A lysine projects from a helix in the middle of this binding site, and the starting antibody Fv meets it with two acidic side chains and a tyrosine. The target is a MerR family transcriptional regulator from Bacteroidota, possibly just one domain of it.

Target: MSTTYIKITDFCGSHGIETTYVERLQDYGLISLHDREFIQHEELPRVEKIIRLNREMDINFEGIDVILNLLERIEKLDTDVQKLRNRLNLYE

Starting design: VH: EVQLVQSGAEVKKPGESLRISCKGSGYVFLIYEITWVRQMPGKGLEWMGRIDIFLSDINYSPSFQGHVTISADKSISTAYLQWSSLKASDTAMYYCARSSVFKPTIFDYWGQGTLVTVSS VL: DIQMTQSPSSLSASVGDRVTITCRASQSIGDFLNWYQQKPGKAPKLLIYAADNLESGVPSRFSGSGSGTDFTLTISSLQPEDFATYYCQQGYDYYSITFGQGTKVEIK

Predicted structure:
Amino acid sequence: MSTTYIKITDFCGSHGIETTYVERLQDYGLISLHDREFIQHEELPRVEKIIRLNREMDINFEGIDVILNLLERIEKLDTDVQKLRNRLNLYE
Amino acid sequence: EVQLVQSGAEVKKPGESLRISCKGSGYVFLIYEITWVRQMPGKGLEWMGRIDIFLSDINYSPSFQGHVTISADKSISTAYLQWSSLKASDTAMYYCARSSVFKPTIFDYWGQGTLVTVSS
Amino acid sequence: DIQMTQSPSSLSASVGDRVTITCRASQSIGDFLNWYQQKPGKAPKLLIYAADNLESGVPSRFSGSGSGTDFTLTISSLQPEDFATYYCQQGYDYYSITFGQGTKVEIK
Repeated sequence: MSTTYIKITDFCGSHGIETTYVERLQDYGLISLHDREFIQHEELPRVEKIIRLNREMDINFEGIDVILNLLERIEKLDTDVQKLRNRLNLYE
Repeated sequence: EVQLVQSGAEVKKPGESLRISCKGSGYVFLIYEITWVRQMPGKGLEWMGRIDIFLSDINYSPSFQGHVTISADKSISTAYLQWSSLKASDTAMYYCARSSVFKPTIFDYWGQGTLVTVSS
Repeated sequence: DIQMTQSPSSLSASVGDRVTITCRASQSIGDFLNWYQQKPGKAPKLLIYAADNLESGVPSRFSGSGSGTDFTLTISSLQPEDFATYYCQQGYDYYSITFGQGTKVEIK
């Protein structure tokens, strides 16, 4: 139901970065853009963490892709374990 | 199963320092953020700031910037809220809450709260 | 700062009543709106996230609706255990999260 978008030009202006940088993030597959011009507002925390990993911690895009994929896998497993524990409590 | 256990109630005087803690268990602490929320007596909830545990990235509410320090010790799954010099107006209940780094503004589990009383 | 204004500030209702609480944002926040229940002496508990998603373990009598600036929490049939204060919270501004002032629900 969310339809809130931020133009990449506005995002980049406010963060002092080039729009080509954000386009490269999409081309690499790290983020998704709407119509190649907009960031979904819900993606903003992810995009900002990618920028921190790349620009402040000097991790390249390939390394960031691995990190984010592993974090997503860990969160899914953690959530699944919690769901299984909740179901086991129902049968005790 | 998921628990955030906070340190006990504190009674302090103005000008004293204080650090309170929030220990996470039953989940992978590293992949979540910890947020601190203040609730003054008889009042609503106020967001104080957050820490992304993995990145050690900290954001403060403008109202609390420079007044408190948020930190964490990853090795013991514990986040901290700290004052270098307490004021009487800091008397409140303080909660920690977690959120996923992927949905960082949804607070799905909360600590039990730490009552801080600052009086002369 | 995005101001979150809840209405009413308090209400009293009978068991079985339909209760509606509203939350208004000072600017559009999409669907980035969460609802919490806080019982006296207890920590808040997440009820609804992203405007209309029911958190696991929350009774189905709770529901949320709305988008943009106007949001509603509905309790379809009030139960005695629903005596609590309810807070909305915007998650649109990741750097300046704000809560509504709260709505106290009393059971007659």

Every structure and change in binding described here comes from computational prediction, with nothing measured in the lab. Binder residues are marked VH or VL and numbered sequentially along each chain. Unmarked residues, such as that lysine, K49, are the target's.

## Trial 1: VH 55

L to Q at position 55 of VH is predicted to be strongly deleterious. This CDR-H2 leucine lies against K49, R52 and L53, and its backbone hydrogen-bonds to R52. Glutamine yields no reliable pose, perhaps because a polar amide suits leucine and the carbon stems of basic residues poorly.

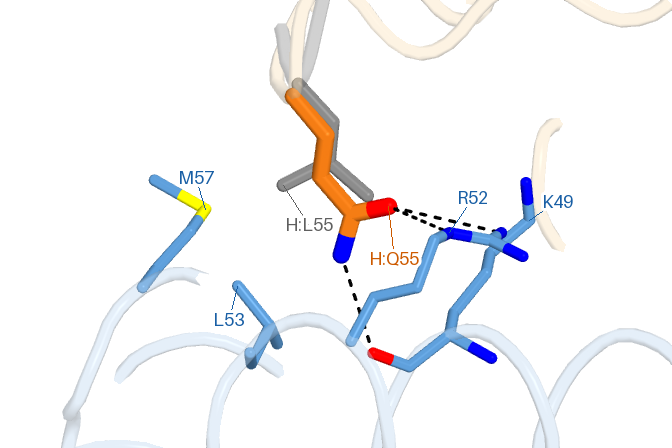
L to Q at VH 55 beside K49, R52, L53 and M57, with the old side chain gray, the new one orange and target residues blue. In every panel, a dashed line is a polar contact in that particular model; some don't hold up in repeat predictions, and the text doesn't count them.

## Trial 2: VH 31

I to V at position 31 of VH is predicted to be beneficial. In CDR-H1, isoleucine touches I74 and E75, whereas valine touches L71 and I74. VH Y32 takes over contact with E75 from VH F102. The shorter side chain may fit the hydrophobic pair better, and it carries forward.

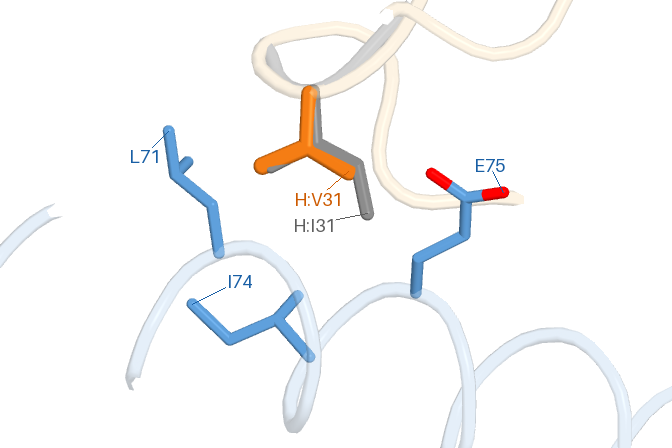
I to V at VH 31, with L71, I74 and E75.

## Trial 3: VH 100

The prediction for S to K at position 100 of VH is beneficial. Serine's hydrogen bond to E75 gives way to lysine lying against it, while nearby VH F102 in CDR-H3 gains R46, K49 and L68. Opposite charges may help, though no salt bridge appears. Lysine is kept.

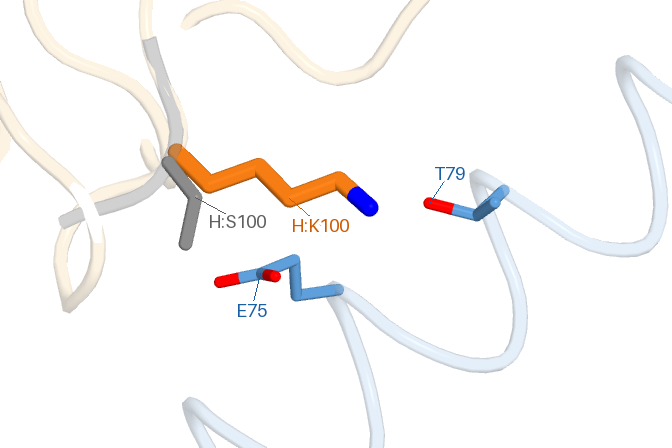
S to K at VH 100, with E75 and T79.

## Trial 4: VH 54, VH 104 and VL 50

Together, F to A at position 54 of VH, P to L at position 104 of VH and A to F at position 50 of VL are predicted to be strongly deleterious. Beforehand, VH F54 covers I67 and L71, VH P104 rests on P45, and VL A50 makes no consistent contact. Afterward the complex cannot be placed with confidence. Lost hydrophobic contact is a plausible cause, but no single replacement can be blamed.

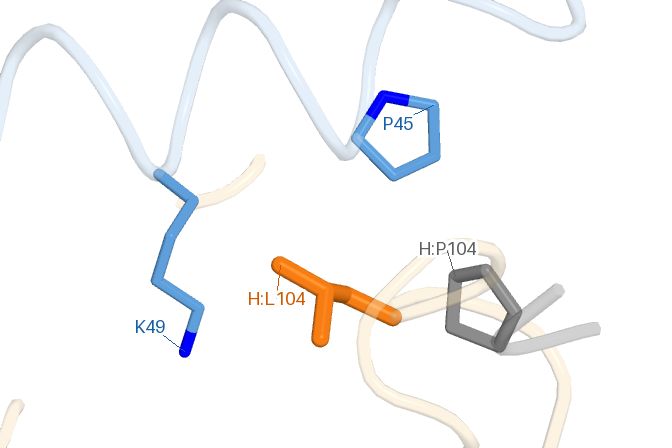
P to L at VH 104, with P45 and K49.

## Trial 5: VH 33

E to Y at position 33 of VH is predicted to be beneficial. A salt bridge to K49 becomes a hydrogen bond, and new contacts form from VH V2 to Q82, VH Y27 to D78 and VH V101 to L71. With VH D52 already pairing with K49, a second acid may be unnecessary. Tyrosine joins the best design so far.

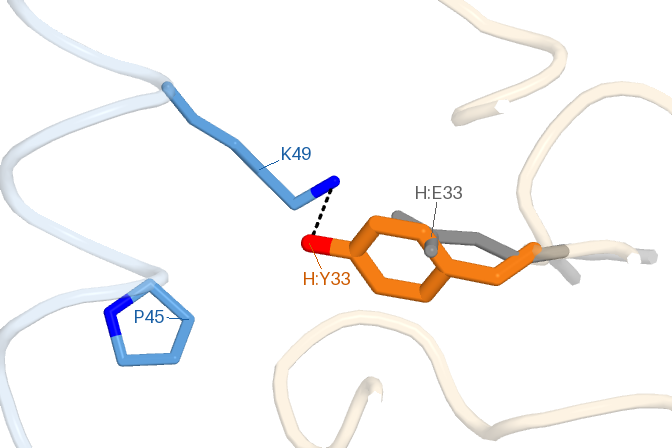
E to Y at VH 33, with P45 and K49.

## Trial 6: VH 100

K to S at position 100 of VH is predicted to be highly deleterious. Restoring serine removes the lysine that lies against E75 and leaves no dependable pose. This agrees with trial 3 in favoring the long, positive side chain.

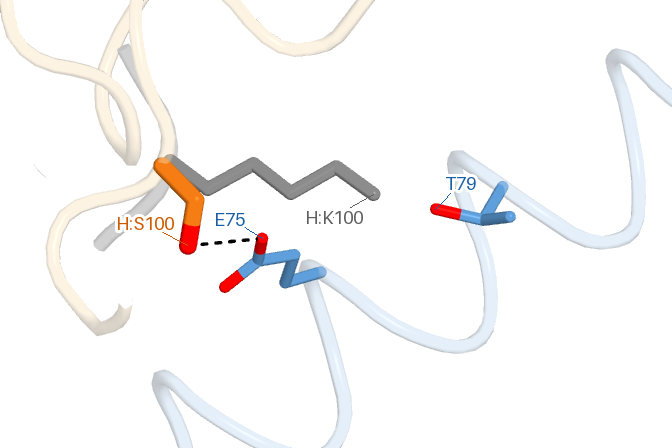
K to S at VH 100, with E75 and T79.

## Trial 7: VH 57

For D to E at position 57 of VH, the predicted effect is strongly deleterious. Both acids form a salt bridge with R52, but the longer one comes close to the negative E56. VH Y33, L55 and V101 also lose contacts with K49. Repulsion and displacement probably outweigh new VL contacts with E48.

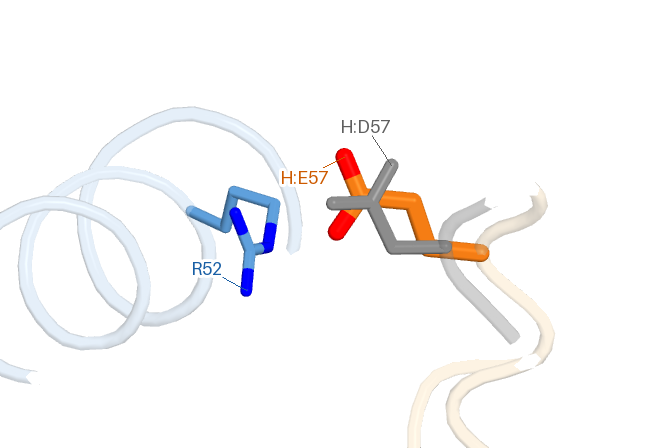
D to E at VH 57, with R52.

## Trial 8: VH 55

L to F at position 55 of VH is predicted to be strongly deleterious. The ring keeps L53 and reaches M57 but gives up K49 and R52, while VH F54 loses I67. Since glutamine also fares badly, this spot seems to require leucine's shape as well as its hydrophobicity.

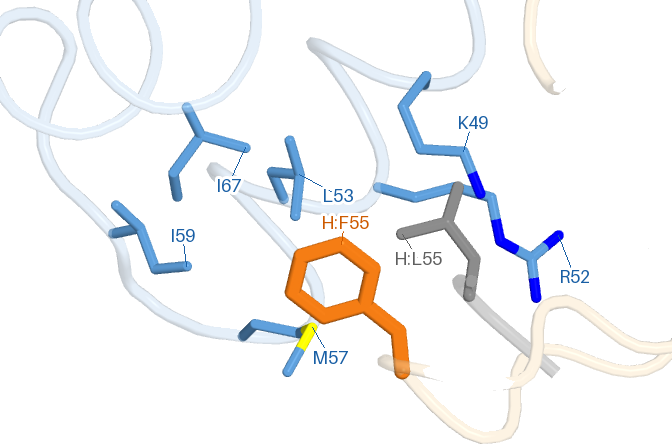
L to F at VH 55, with K49, R52, L53, M57, I59 and I67.

## Trial 9: VH 27

Y to N at position 27 of VH is predicted to be deleterious. Tyrosine rests on D78, whereas asparagine finds no lasting contact, and VH V28 loses its hold on I74 and D78. New salt bridges to K49 and E75 do not compensate, suggesting that the ring helps position CDR-H1.

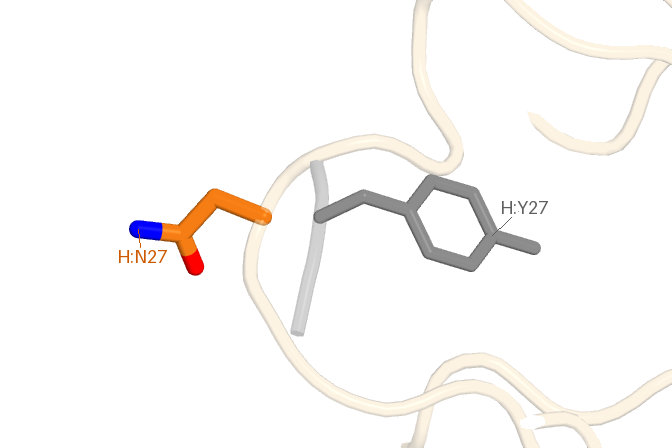
Y to N at VH 27, with the old binder laid onto the new pose and no target residue near enough to draw.

## Trial 10: VL 95

A deleterious effect is predicted for Y to G at position 95 of VL. This CDR-L3 tyrosine hydrogen-bonds to E48, which glycine cannot reach. VL Y94 picks up E48 but loses its bond to the H41 backbone, apparently a poor exchange.

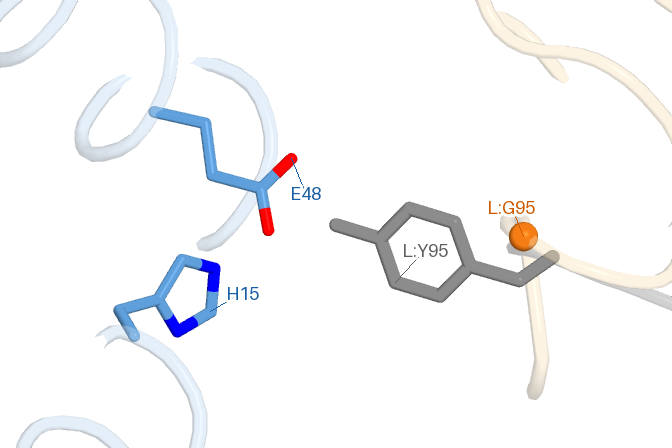
Y to G at VL 95, with H15 and E48.

## Trial 11: VL 95

Y to F at position 95 of VL is predicted to be severely deleterious. Phenylalanine lacks the hydroxyl that bonds to E48, and no trustworthy pose results. It may fare worse than glycine because it leaves a nonpolar ring beside the acid, obstructing other partners. VL Y95 stays.

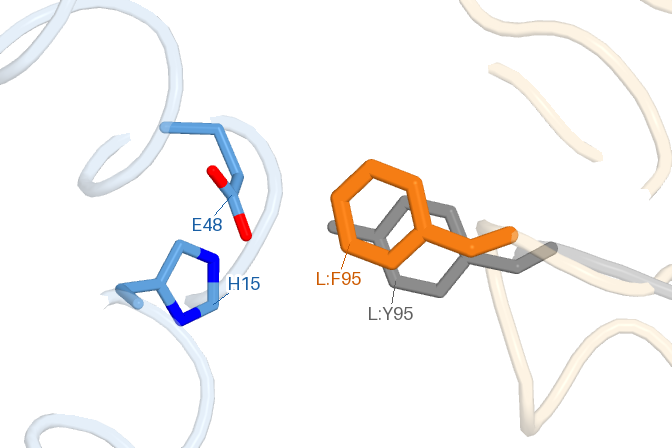
Y to F at VL 95, with H15 and E48.

## Trial 12: VH 101

V to L at position 101 of VH is predicted to be beneficial. Leucine keeps valine's contacts with L71 and E75, including the backbone bond to E75, and adds E72. Its greater reach along the helix seems to outweigh losses that include a backbone bond to K49. It carries forward.

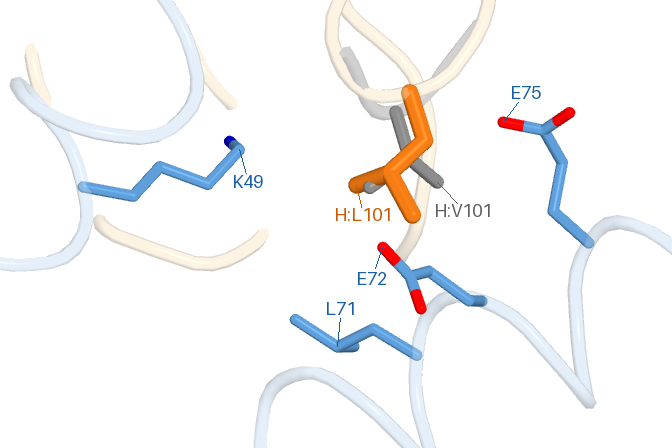
V to L at VH 101, with K49, L71, E72 and E75.

## Trial 13: VH 32

Y to K at position 32 of VH is predicted to be neutral. Tyrosine lies against E75 and hydrogen-bonds to D78, while lysine forms salt bridges with both. The two ways of meeting these acids appear comparable, and the best design so far keeps tyrosine.

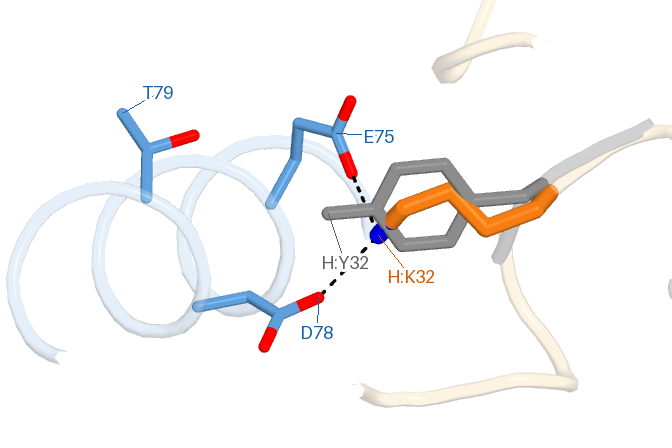
Y to K at VH 32, with E75, D78 and T79.

## Trial 14: VH 27

The prediction for Y to R at position 27 of VH is deleterious. Tyrosine now only grazes D78, and arginine makes no consistent contact. VH R98 gains a salt bridge to D78, but VH V28 loses its backbone bond there, as it does with asparagine. This again suggests that tyrosine supports the loop.

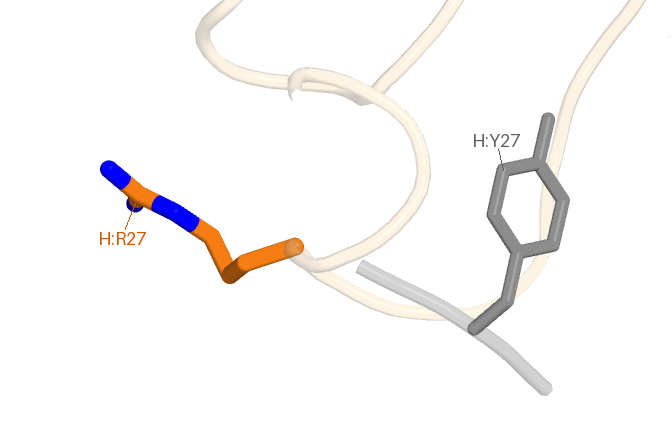
Y to R at VH 27, with the old binder laid onto the new pose and no target residue within drawing range.

## Trial 15: VH 28

V to W at position 28 of VH is predicted to be deleterious. Tryptophan retains I74 and the backbone bond to D78 but no longer nestles against that aspartate. Its bulk may fit poorly, though so small a contact change does not fully explain the result.

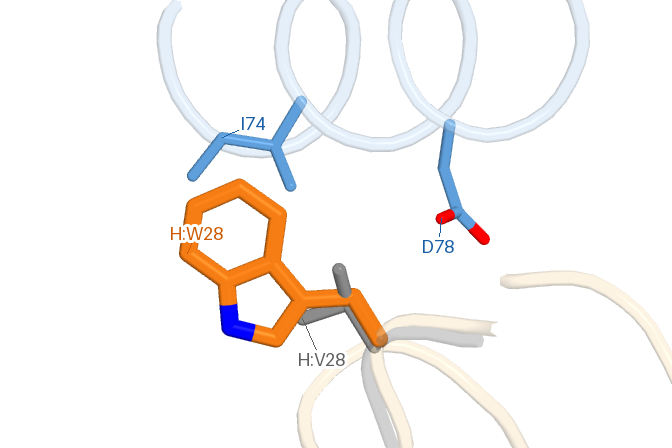
V to W at VH 28, with I74 and D78.

## Trial 16: VH 57, VL 32 and VL 91

Together, D to G at position 57 of VH, F to T at position 32 of VL and G to Q at position 91 of VL are predicted to be beneficial. VH 57 gives up its salt bridge to R52. VL 32 shifts from H41 and E42 to T4 and H41, and VL 91 goes from grazing H41 to forming a backbone hydrogen bond with it. Elsewhere, VH R50 and N59 engage E48, while VH K100 leaves E75. The added polar contacts may explain the gain, but no replacement can be credited alone. All three are kept.

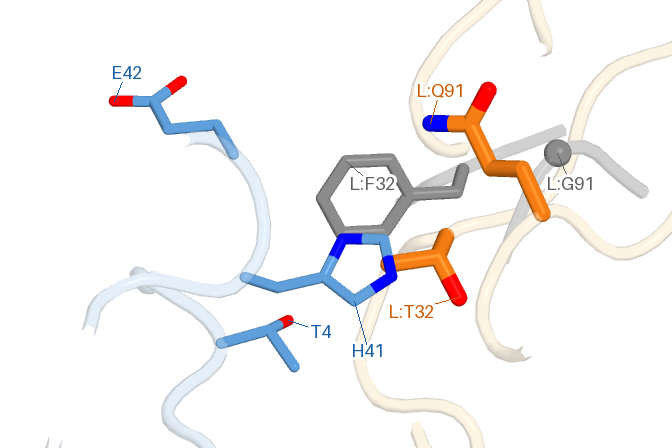
F to T at VL 32 and G to Q at VL 91, with T4, H41 and E42.

## What the predictions favor

The best design overall comes from trial 16. It carries VH V31, Y33, G57, K100 and L101 with VL T32 and Q91. Its interface is modelled with confidence, and it is predicted to be far better than the start.

Final design: VH: EVQLVQSGAEVKKPGESLRISCKGSGYVFLVYYITWVRQMPGKGLEWMGRIDIFLSGINYSPSFQGHVTISADKSISTAYLQWSSLKASDTAMYYCARSKLFKPTIFDYWGQGTLVTVSS VL: DIQMTQSPSSLSASVGDRVTITCRASQSIGDTLNWYQQKPGKAPKLLIYAADNLESGVPSRFSGSGSGTDFTLTISSLQPEDFATYYCQQQYDYYSITFGQGTKVEIK

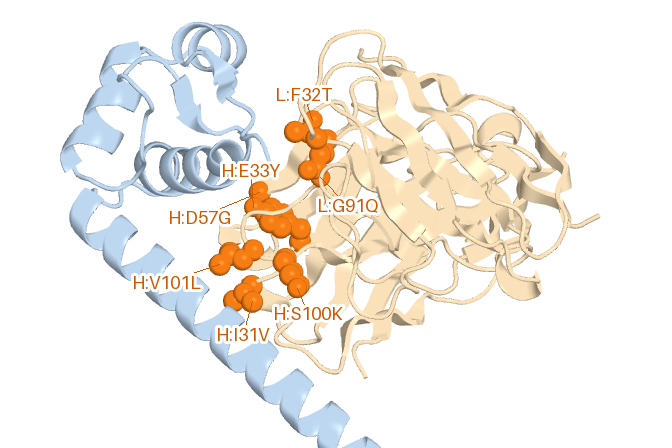
The whole final complex, with the target pale blue, the binder pale orange and side chains that differ from the start as orange spheres.

The predictions favor closely fitted hydrophobic side chains along the target's helices: valine at VH 28 and 31 against I74, leucine at VH 55 against K49, R52 and L53, and leucine at VH 101 across L71, E72 and E75. Phenylalanines at VH 54 and 102 cover I67, L71 and L68, although neither is tested alone.

Polar partners surround this core. K49 pairs with VH D52, and E48 with VH R50, VH N59 and the hydroxyl of VL Y95, while VL 91, 92 and 94 hydrogen-bond to H41. Tyrosine or lysine at VH 32 suits E75 and D78. Tyrosines at VH 27 and 33 and lysine at VH 100 are favored too, even without steady contacts in the final model.

The predictions argue against large rings at VH 28 or 55, glutamine at VH 55, a longer acid at VH 57 near E56, and losing the tyrosine at VH 27 or VL 95. On this target, an added salt bridge is not by itself a sign of stronger predicted binding.